The surface that this antibody covered was a mostly helical patch on the killer suppression protein HigA from Burkholderiales. It offered arginines, acidic side chains and small alanines close together, with a short loop alongside.

The target sequence was: MGLEVAFRSKELRSTCESPAKAKRELGEGAAAALRRYLADLEAAETVAELVEMGLDFENCGSKVGLIRFGLSEGRHLYCEVNHQHVPMSGEAVDWSKVSRLKVIHIGGDL

The binder was an antibody Fv, and its starting sequences were: VH: EVTLKESGPALVKPTQTLTLTCTFSGFSLTKSAVIVGWIRQPPGKALEWLANIFGDDYKYYNPSLKNRLTISKDTSKNQVVLTMTNMDPVDTATYYCAREKMMKLDVWGQGTMVTVSS VL: DIQMTQSPSSLSASVGDRVTITCLASEDIGKLLAWYQQKPGKAPKLLIYAASRLESGVPSRFSGSGSGTDYTLTISSLQPEDFATYYCQQNKSLPLTFGGGTKVEIK

All the structures and effects on binding were computed with a model, and none was measured. I'll mark binder residues HC for the heavy chain and LC for the light chain, so any residue without a prefix belongs to the target. Numbering ran sequentially along each chain and followed no antibody scheme. Each design was made from the best one so far, which I'll call the template, and was compared with it.

The first design carried HC M103Y, in CDR-H3, where the methionine lay against R36 and Y37. Introduce this substitution and what you got was a large decline in predicted binding. The tyrosine variant could not be placed on the target with confidence. Perhaps a rigid ring fitted poorly in a space that had accepted a slender, flexible side chain.

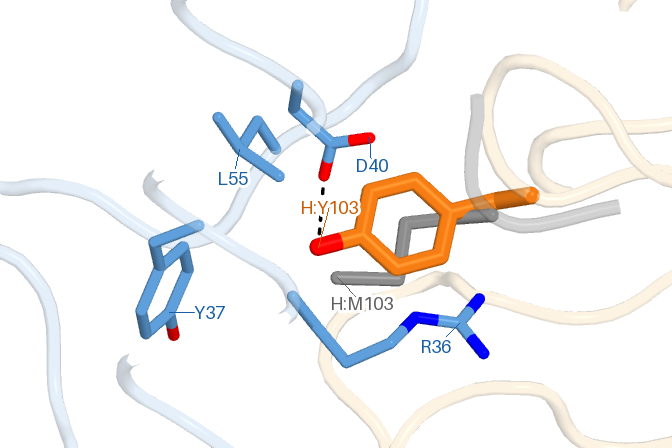
HC M103Y is shown with target R36, Y37, D40 and L55; in the close-ups, the old side chain is gray, the new one orange and the target's residues blue. The close-ups each come from a single predicted structure, whose polar contacts are dashed; a bond that most other predictions lack is treated as absent in the text.

Over in CDR-L3, LC L96V shortened a leucine that only grazed R36. This variant was predicted to bind far less tightly than the template. No reliable pose emerged, and so faint a contact hardly explained the loss. The leucine may have helped to support the surrounding loops.

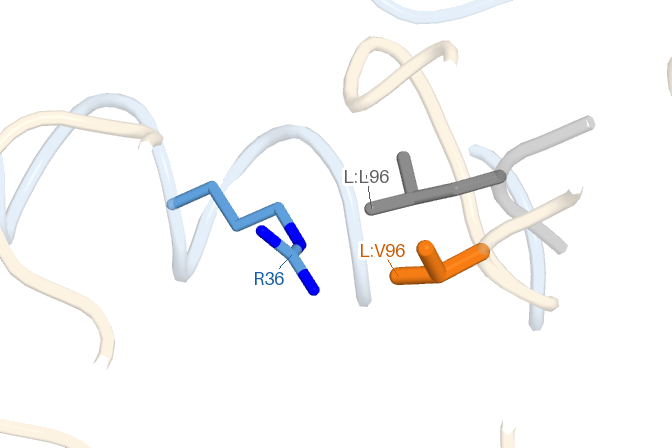
LC L96V is shown beside target R36.

HC M102I changed a CDR-H3 methionine that rested against D40, L50 and M53. When binding to the target was modelled, the variant bound much less strongly than the template. Its position on the target was uncertain. Isoleucine is also hydrophobic, but it branches close to the backbone, so I suspect that reach and shape mattered here.

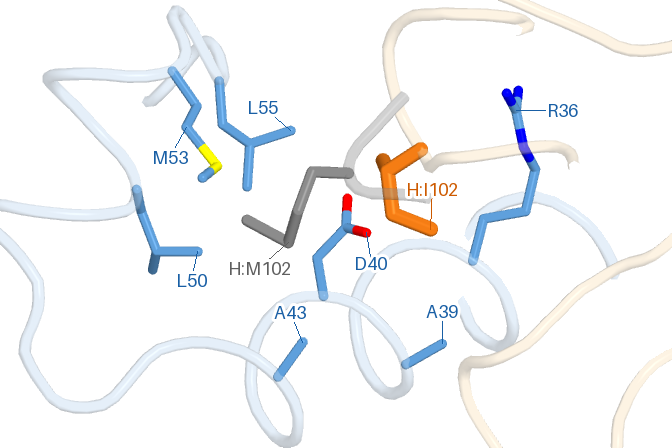
HC M102I is laid onto the earlier design's pose, among target residues including D40, L50 and M53.

In CDR-H2, HC F54N replaced a phenylalanine that packed against R35 and R36. The computed effect on binding was strongly unfavorable. There was no trustworthy structure to inspect, but an aromatic ring can lie along an arginine side chain, and a small polar amide probably could not supply the same surface.

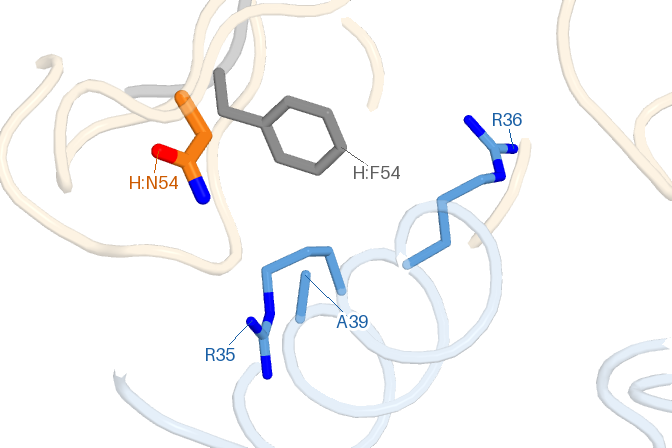
HC F54N appears with target R35, R36 and A39.

Next came HC K101Y, at a CDR-H3 lysine that had no steady contact with the target. Under this substitution, the modelled interface became stronger. The tyrosine settled against A43, and the likely explanation was that its ring covered a small nonpolar spot that the lysine had left unused. This design became the template.

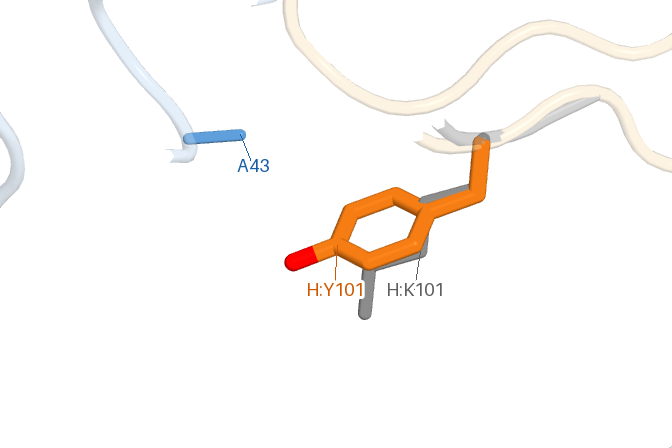
HC K101Y is shown next to target A43.

LC G30D put an aspartate in CDR-L1, where the glycine had just brushed G54 and D56. Compared with the template, it was predicted to reduce affinity. The pose was unresolved, which left the reason open. A negative charge near D56 could have been unwelcome, or the loop could have needed the flexibility of glycine.

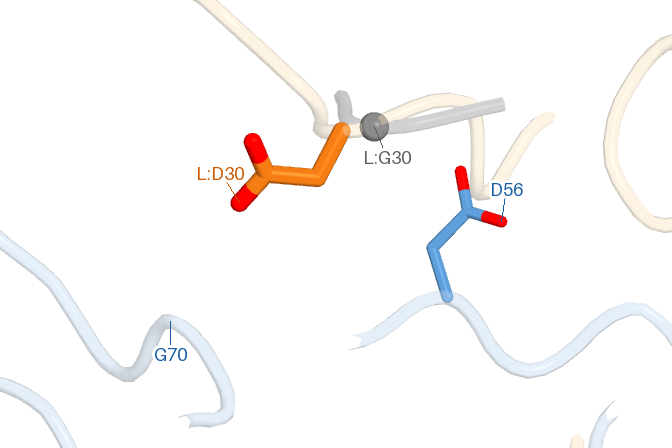
LC G30D appears with target D56 and G70.

HC E100D shortened the CDR-H3 glutamate that formed a salt bridge with R36. Make that substitution and you got a decline in computed binding. The aspartate still paired with R36, but HC F54 lost its packing against A39, and LC L94 its packing against R36. Holding the bridge with a shorter side chain may have pulled neighboring contacts out of place.

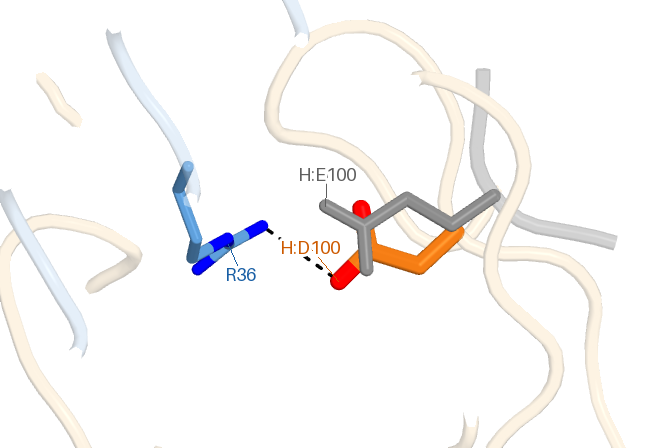
HC E100D is shown with target R36.

Back in CDR-H2, HC Y60V replaced a tyrosine that leaned on A32 and R35. The resulting binder was expected to hold the target much less tightly than the template did. It gave no dependable pose. Valine was presumably too short to cover the stretch of helix that the ring had reached.

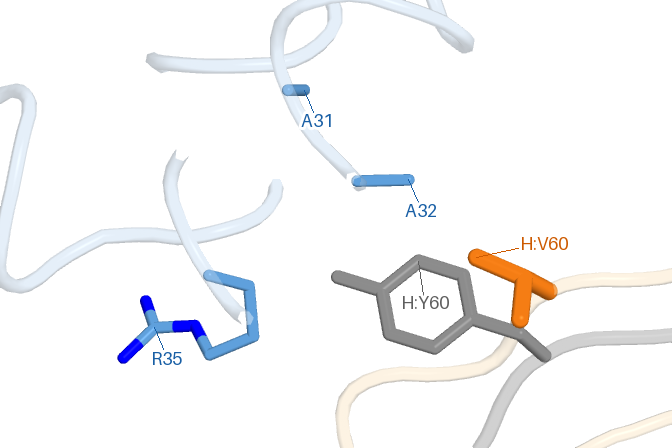
HC Y60V appears alongside target A31, A32 and R35.

HC F54E returned to the CDR-H2 phenylalanine, which in this template touched R35 and A39. Assessed for binding, the variant came out far weaker than the template in the prediction, and its placement was doubtful. You might have thought that an acid would suit a nearby arginine. With both asparagine and glutamate faring badly, though, the broad nonpolar ring seemed to be what counted.

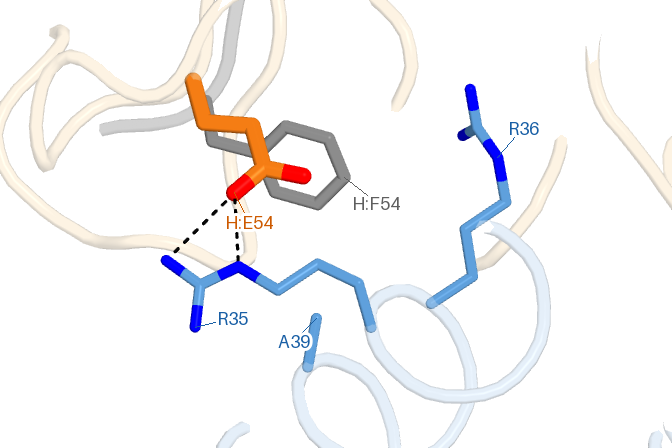
HC F54E is shown with target R35, R36 and A39.

LC L32N altered a CDR-L1 leucine in light contact with Y37, G54 and L55. Its predicted effect was very unfavorable for binding. No convincing complex was obtained, and those slight contacts did not account for so large a drop. One possibility was that the leucine sheltered a nonpolar edge of the interface, which a polar amide would do poorly.

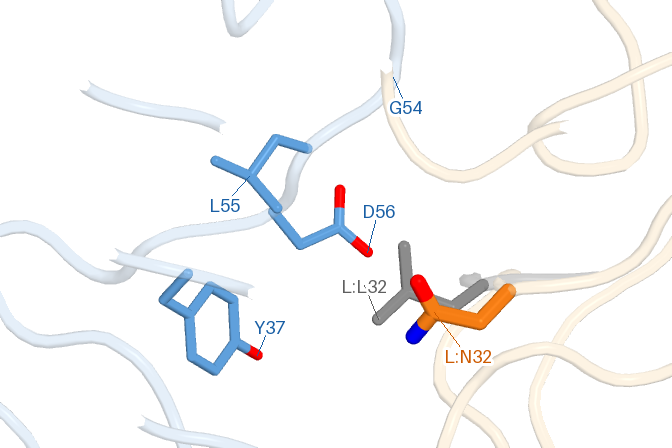
LC L32N appears with target Y37, G54, L55 and D56.

In CDR-L3, LC N91D changed an asparagine that hydrogen-bonded to R36, with both backbone and side chain involved. Under this substitution, the predicted interface became much weaker. The new contacts could not be read with confidence. Aspartate has nearly the same shape, so the cost may have come from losing the amide donor, or from burying another acid where HC E100 already paired with R36.

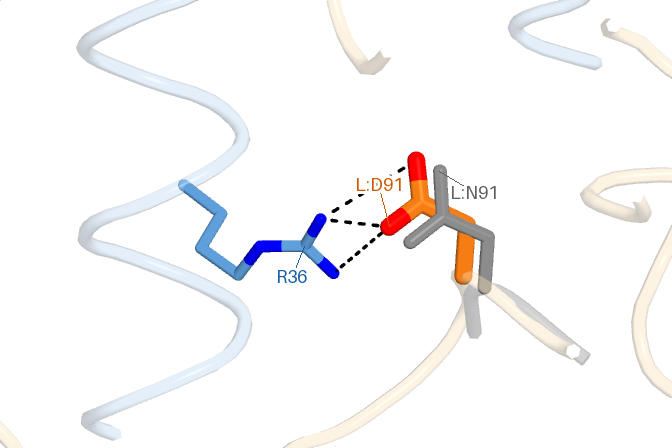
LC N91D is shown beside target R36.

LC A50I enlarged a CDR-L2 alanine that sat against G54. Relative to the template, it was expected to lower affinity for the target. The variant had no well-defined pose. Because glycine lets a partner come right up to the backbone, there was plausibly too little room for isoleucine.

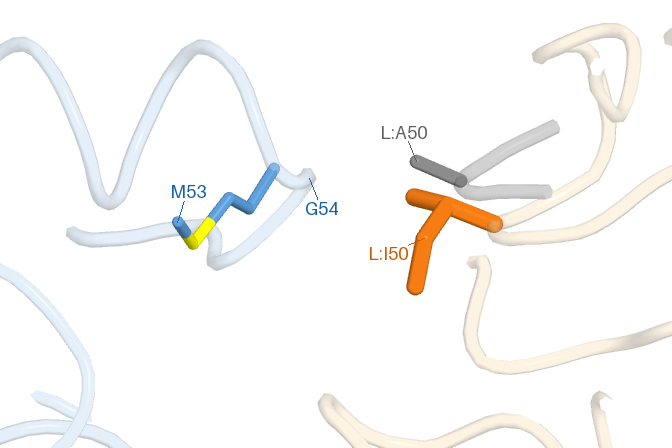
LC A50I appears with target M53 and G54.

In CDR-H1, HC S32I replaced a serine that made a hydrogen bond to E42. Put in the isoleucine and what you got was a large improvement in predicted binding. It packed against L38, A39 and E42 and made a backbone hydrogen bond to E42. Nearby, HC K31 gained packing against E42 and HC A33 a backbone hydrogen bond to it, although HC F54 lost touch with A39. The larger hydrophobic side chain apparently seated the loop more snugly on the helix. This became the template, with HC K101Y retained.

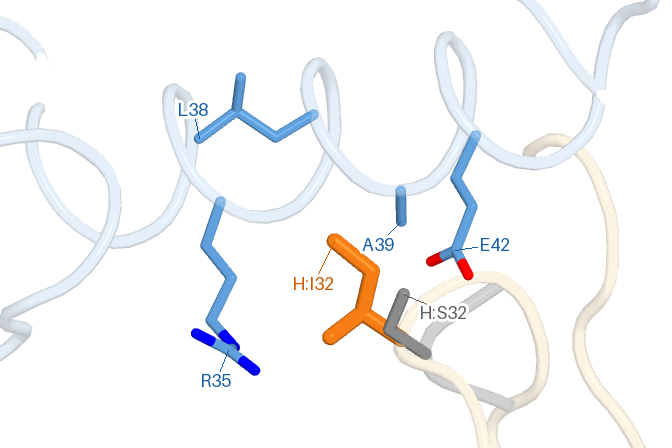
HC S32I is shown with target R35, L38, A39 and E42.

HC M102A trimmed the CDR-H3 methionine that by now lay against A43 and M53. This version was computed to bind far less tightly than the template. Alanine kept only the contact with M53, and HC M103 came away from Y37 and L55. A new salt bridge between LC R53 and E52 did not make up the difference. Together with the isoleucine result, this suggested a need for a long, unbranched side chain.

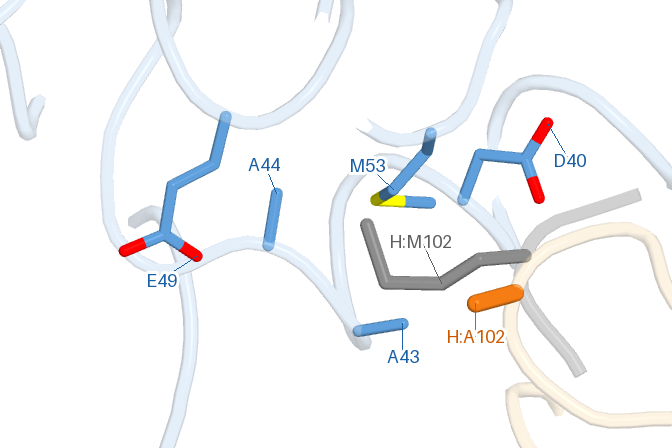
HC M102A appears among target residues including A43, E49 and M53.

Next door, HC M103R replaced the methionine that in this template contacted R36, Y37, D40 and L55. When its binding was assessed, the variant was predicted to bind much more strongly than the template. The arginine packed against R36 and D40 and formed a salt bridge with D40. Elsewhere, HC M102 traded A43 for E49, while LC K31 and LC L32 gained packing against G54. These gains seemed to outweigh having a positive charge close to R36. Unlike tyrosine, arginine also kept the long, flexible shape of methionine. The substitution was carried forward into the template.

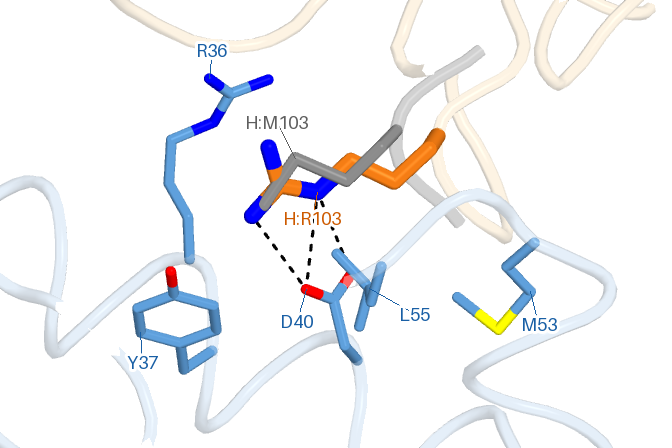
HC M103R is shown among target residues including R36, Y37 and D40.

LC K92Q changed a CDR-L3 lysine that made a backbone hydrogen bond to R36. The modelled effect on binding was about neutral. Glutamine kept the same bond, which probably depended little on the side chain at this position. The template stayed as it was.

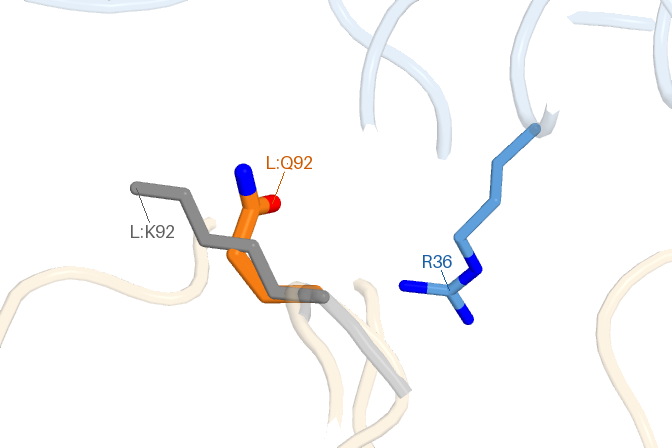
LC K92Q appears next to target R36.

HC Y58E replaced a CDR-H2 tyrosine that rested on P19 and R35. With this substitution, the computed interface became neither clearly stronger nor weaker. Glutamate still touched P19 and formed a salt bridge with K23, but it gave up R35. HC I32 also lost its packing against R35, and HC M102 against E49. Gains and losses appeared to cancel, and the tyrosine was kept.

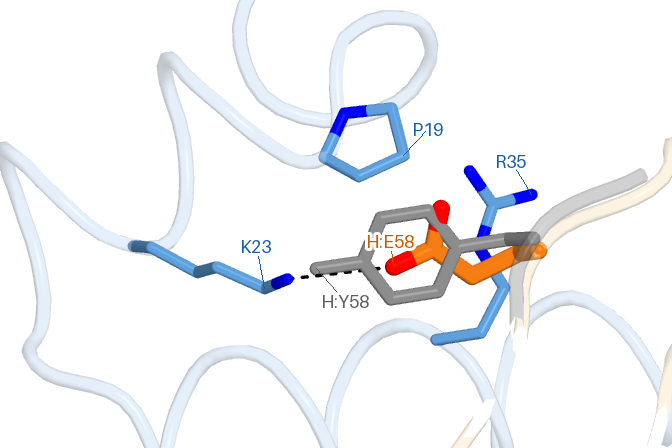
HC Y58E is shown with target P19, K23 and R35.

LC L94D placed an acid in CDR-L3, where the leucine had packed against R36. Compared with the template, it was predicted roughly to preserve affinity. Aspartate formed a salt bridge with R36, but LC N91 lost its backbone hydrogen bond to that arginine. Packing was also lost between HC Y60 and R35, and between LC L32 and L55. It looked like another even trade, and it was not carried forward.

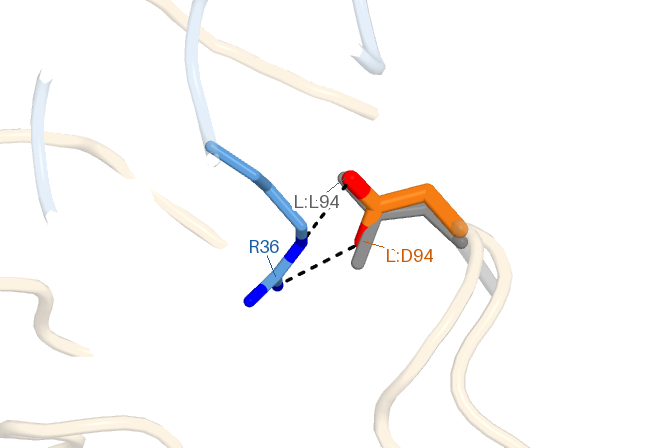
LC L94D appears beside target R36.

The best design overall therefore carried HC S32I, HC K101Y and HC M103R, with the light chain unchanged. Its predicted binding was far better than that of the starting design, and its interface was modelled with confidence.

Its sequences were: VH: EVTLKESGPALVKPTQTLTLTCTFSGFSLTKIAVIVGWIRQPPGKALEWLANIFGDDYKYYNPSLKNRLTISKDTSKNQVVLTMTNMDPVDTATYYCAREYMRKLDVWGQGTMVTVSS VL: DIQMTQSPSSLSASVGDRVTITCLASEDIGKLLAWYQQKPGKAPKLLIYAASRLESGVPSRFSGSGSGTDYTLTISSLQPEDFATYYCQQNKSLPLTFGGGTKVEIK

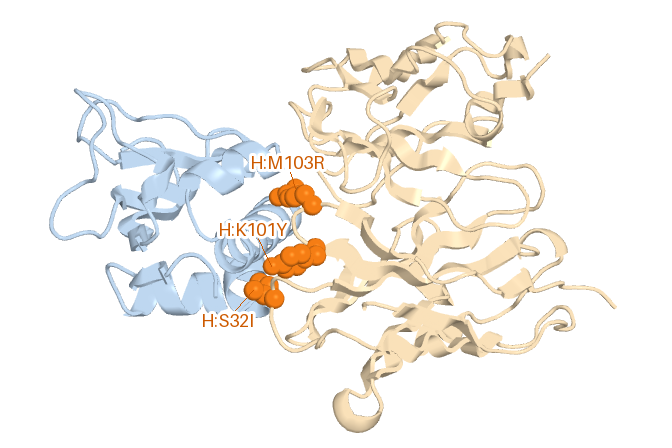
The whole final complex is shown with the target in pale blue, the binder in pale orange and the side chains at HC S32I, HC K101Y and HC M103R as orange spheres.

So what did this target want from a binder? The predictions favored covering the helix from A32 to A43 with nonpolar surface: isoleucine at HC 32, and aromatic rings at HC 54, HC 60 and HC 101. They favored well-placed polar partners too, with glutamate at HC 100 and asparagine at LC 91 holding R36, and arginine at HC 103 reaching D40. Around M53 and the adjoining loop, they preferred a long methionine at HC 102, leucine at LC 32 and small residues at LC 30 and LC 50. Leucine also did much better than valine at LC 96, despite little direct contact.

HC 58, LC 92 and LC 94 each tolerated the substitution tried there, without a gain. What the predictions advised against was shortening the side chains at HC 100 and HC 102, putting tyrosine at HC 103, or giving up the rings at HC 54 and HC 60. Nor was a nearby target arginine enough reason to add an acid, since the one added charge that improved predicted binding came on a side chain that also packed against its partner.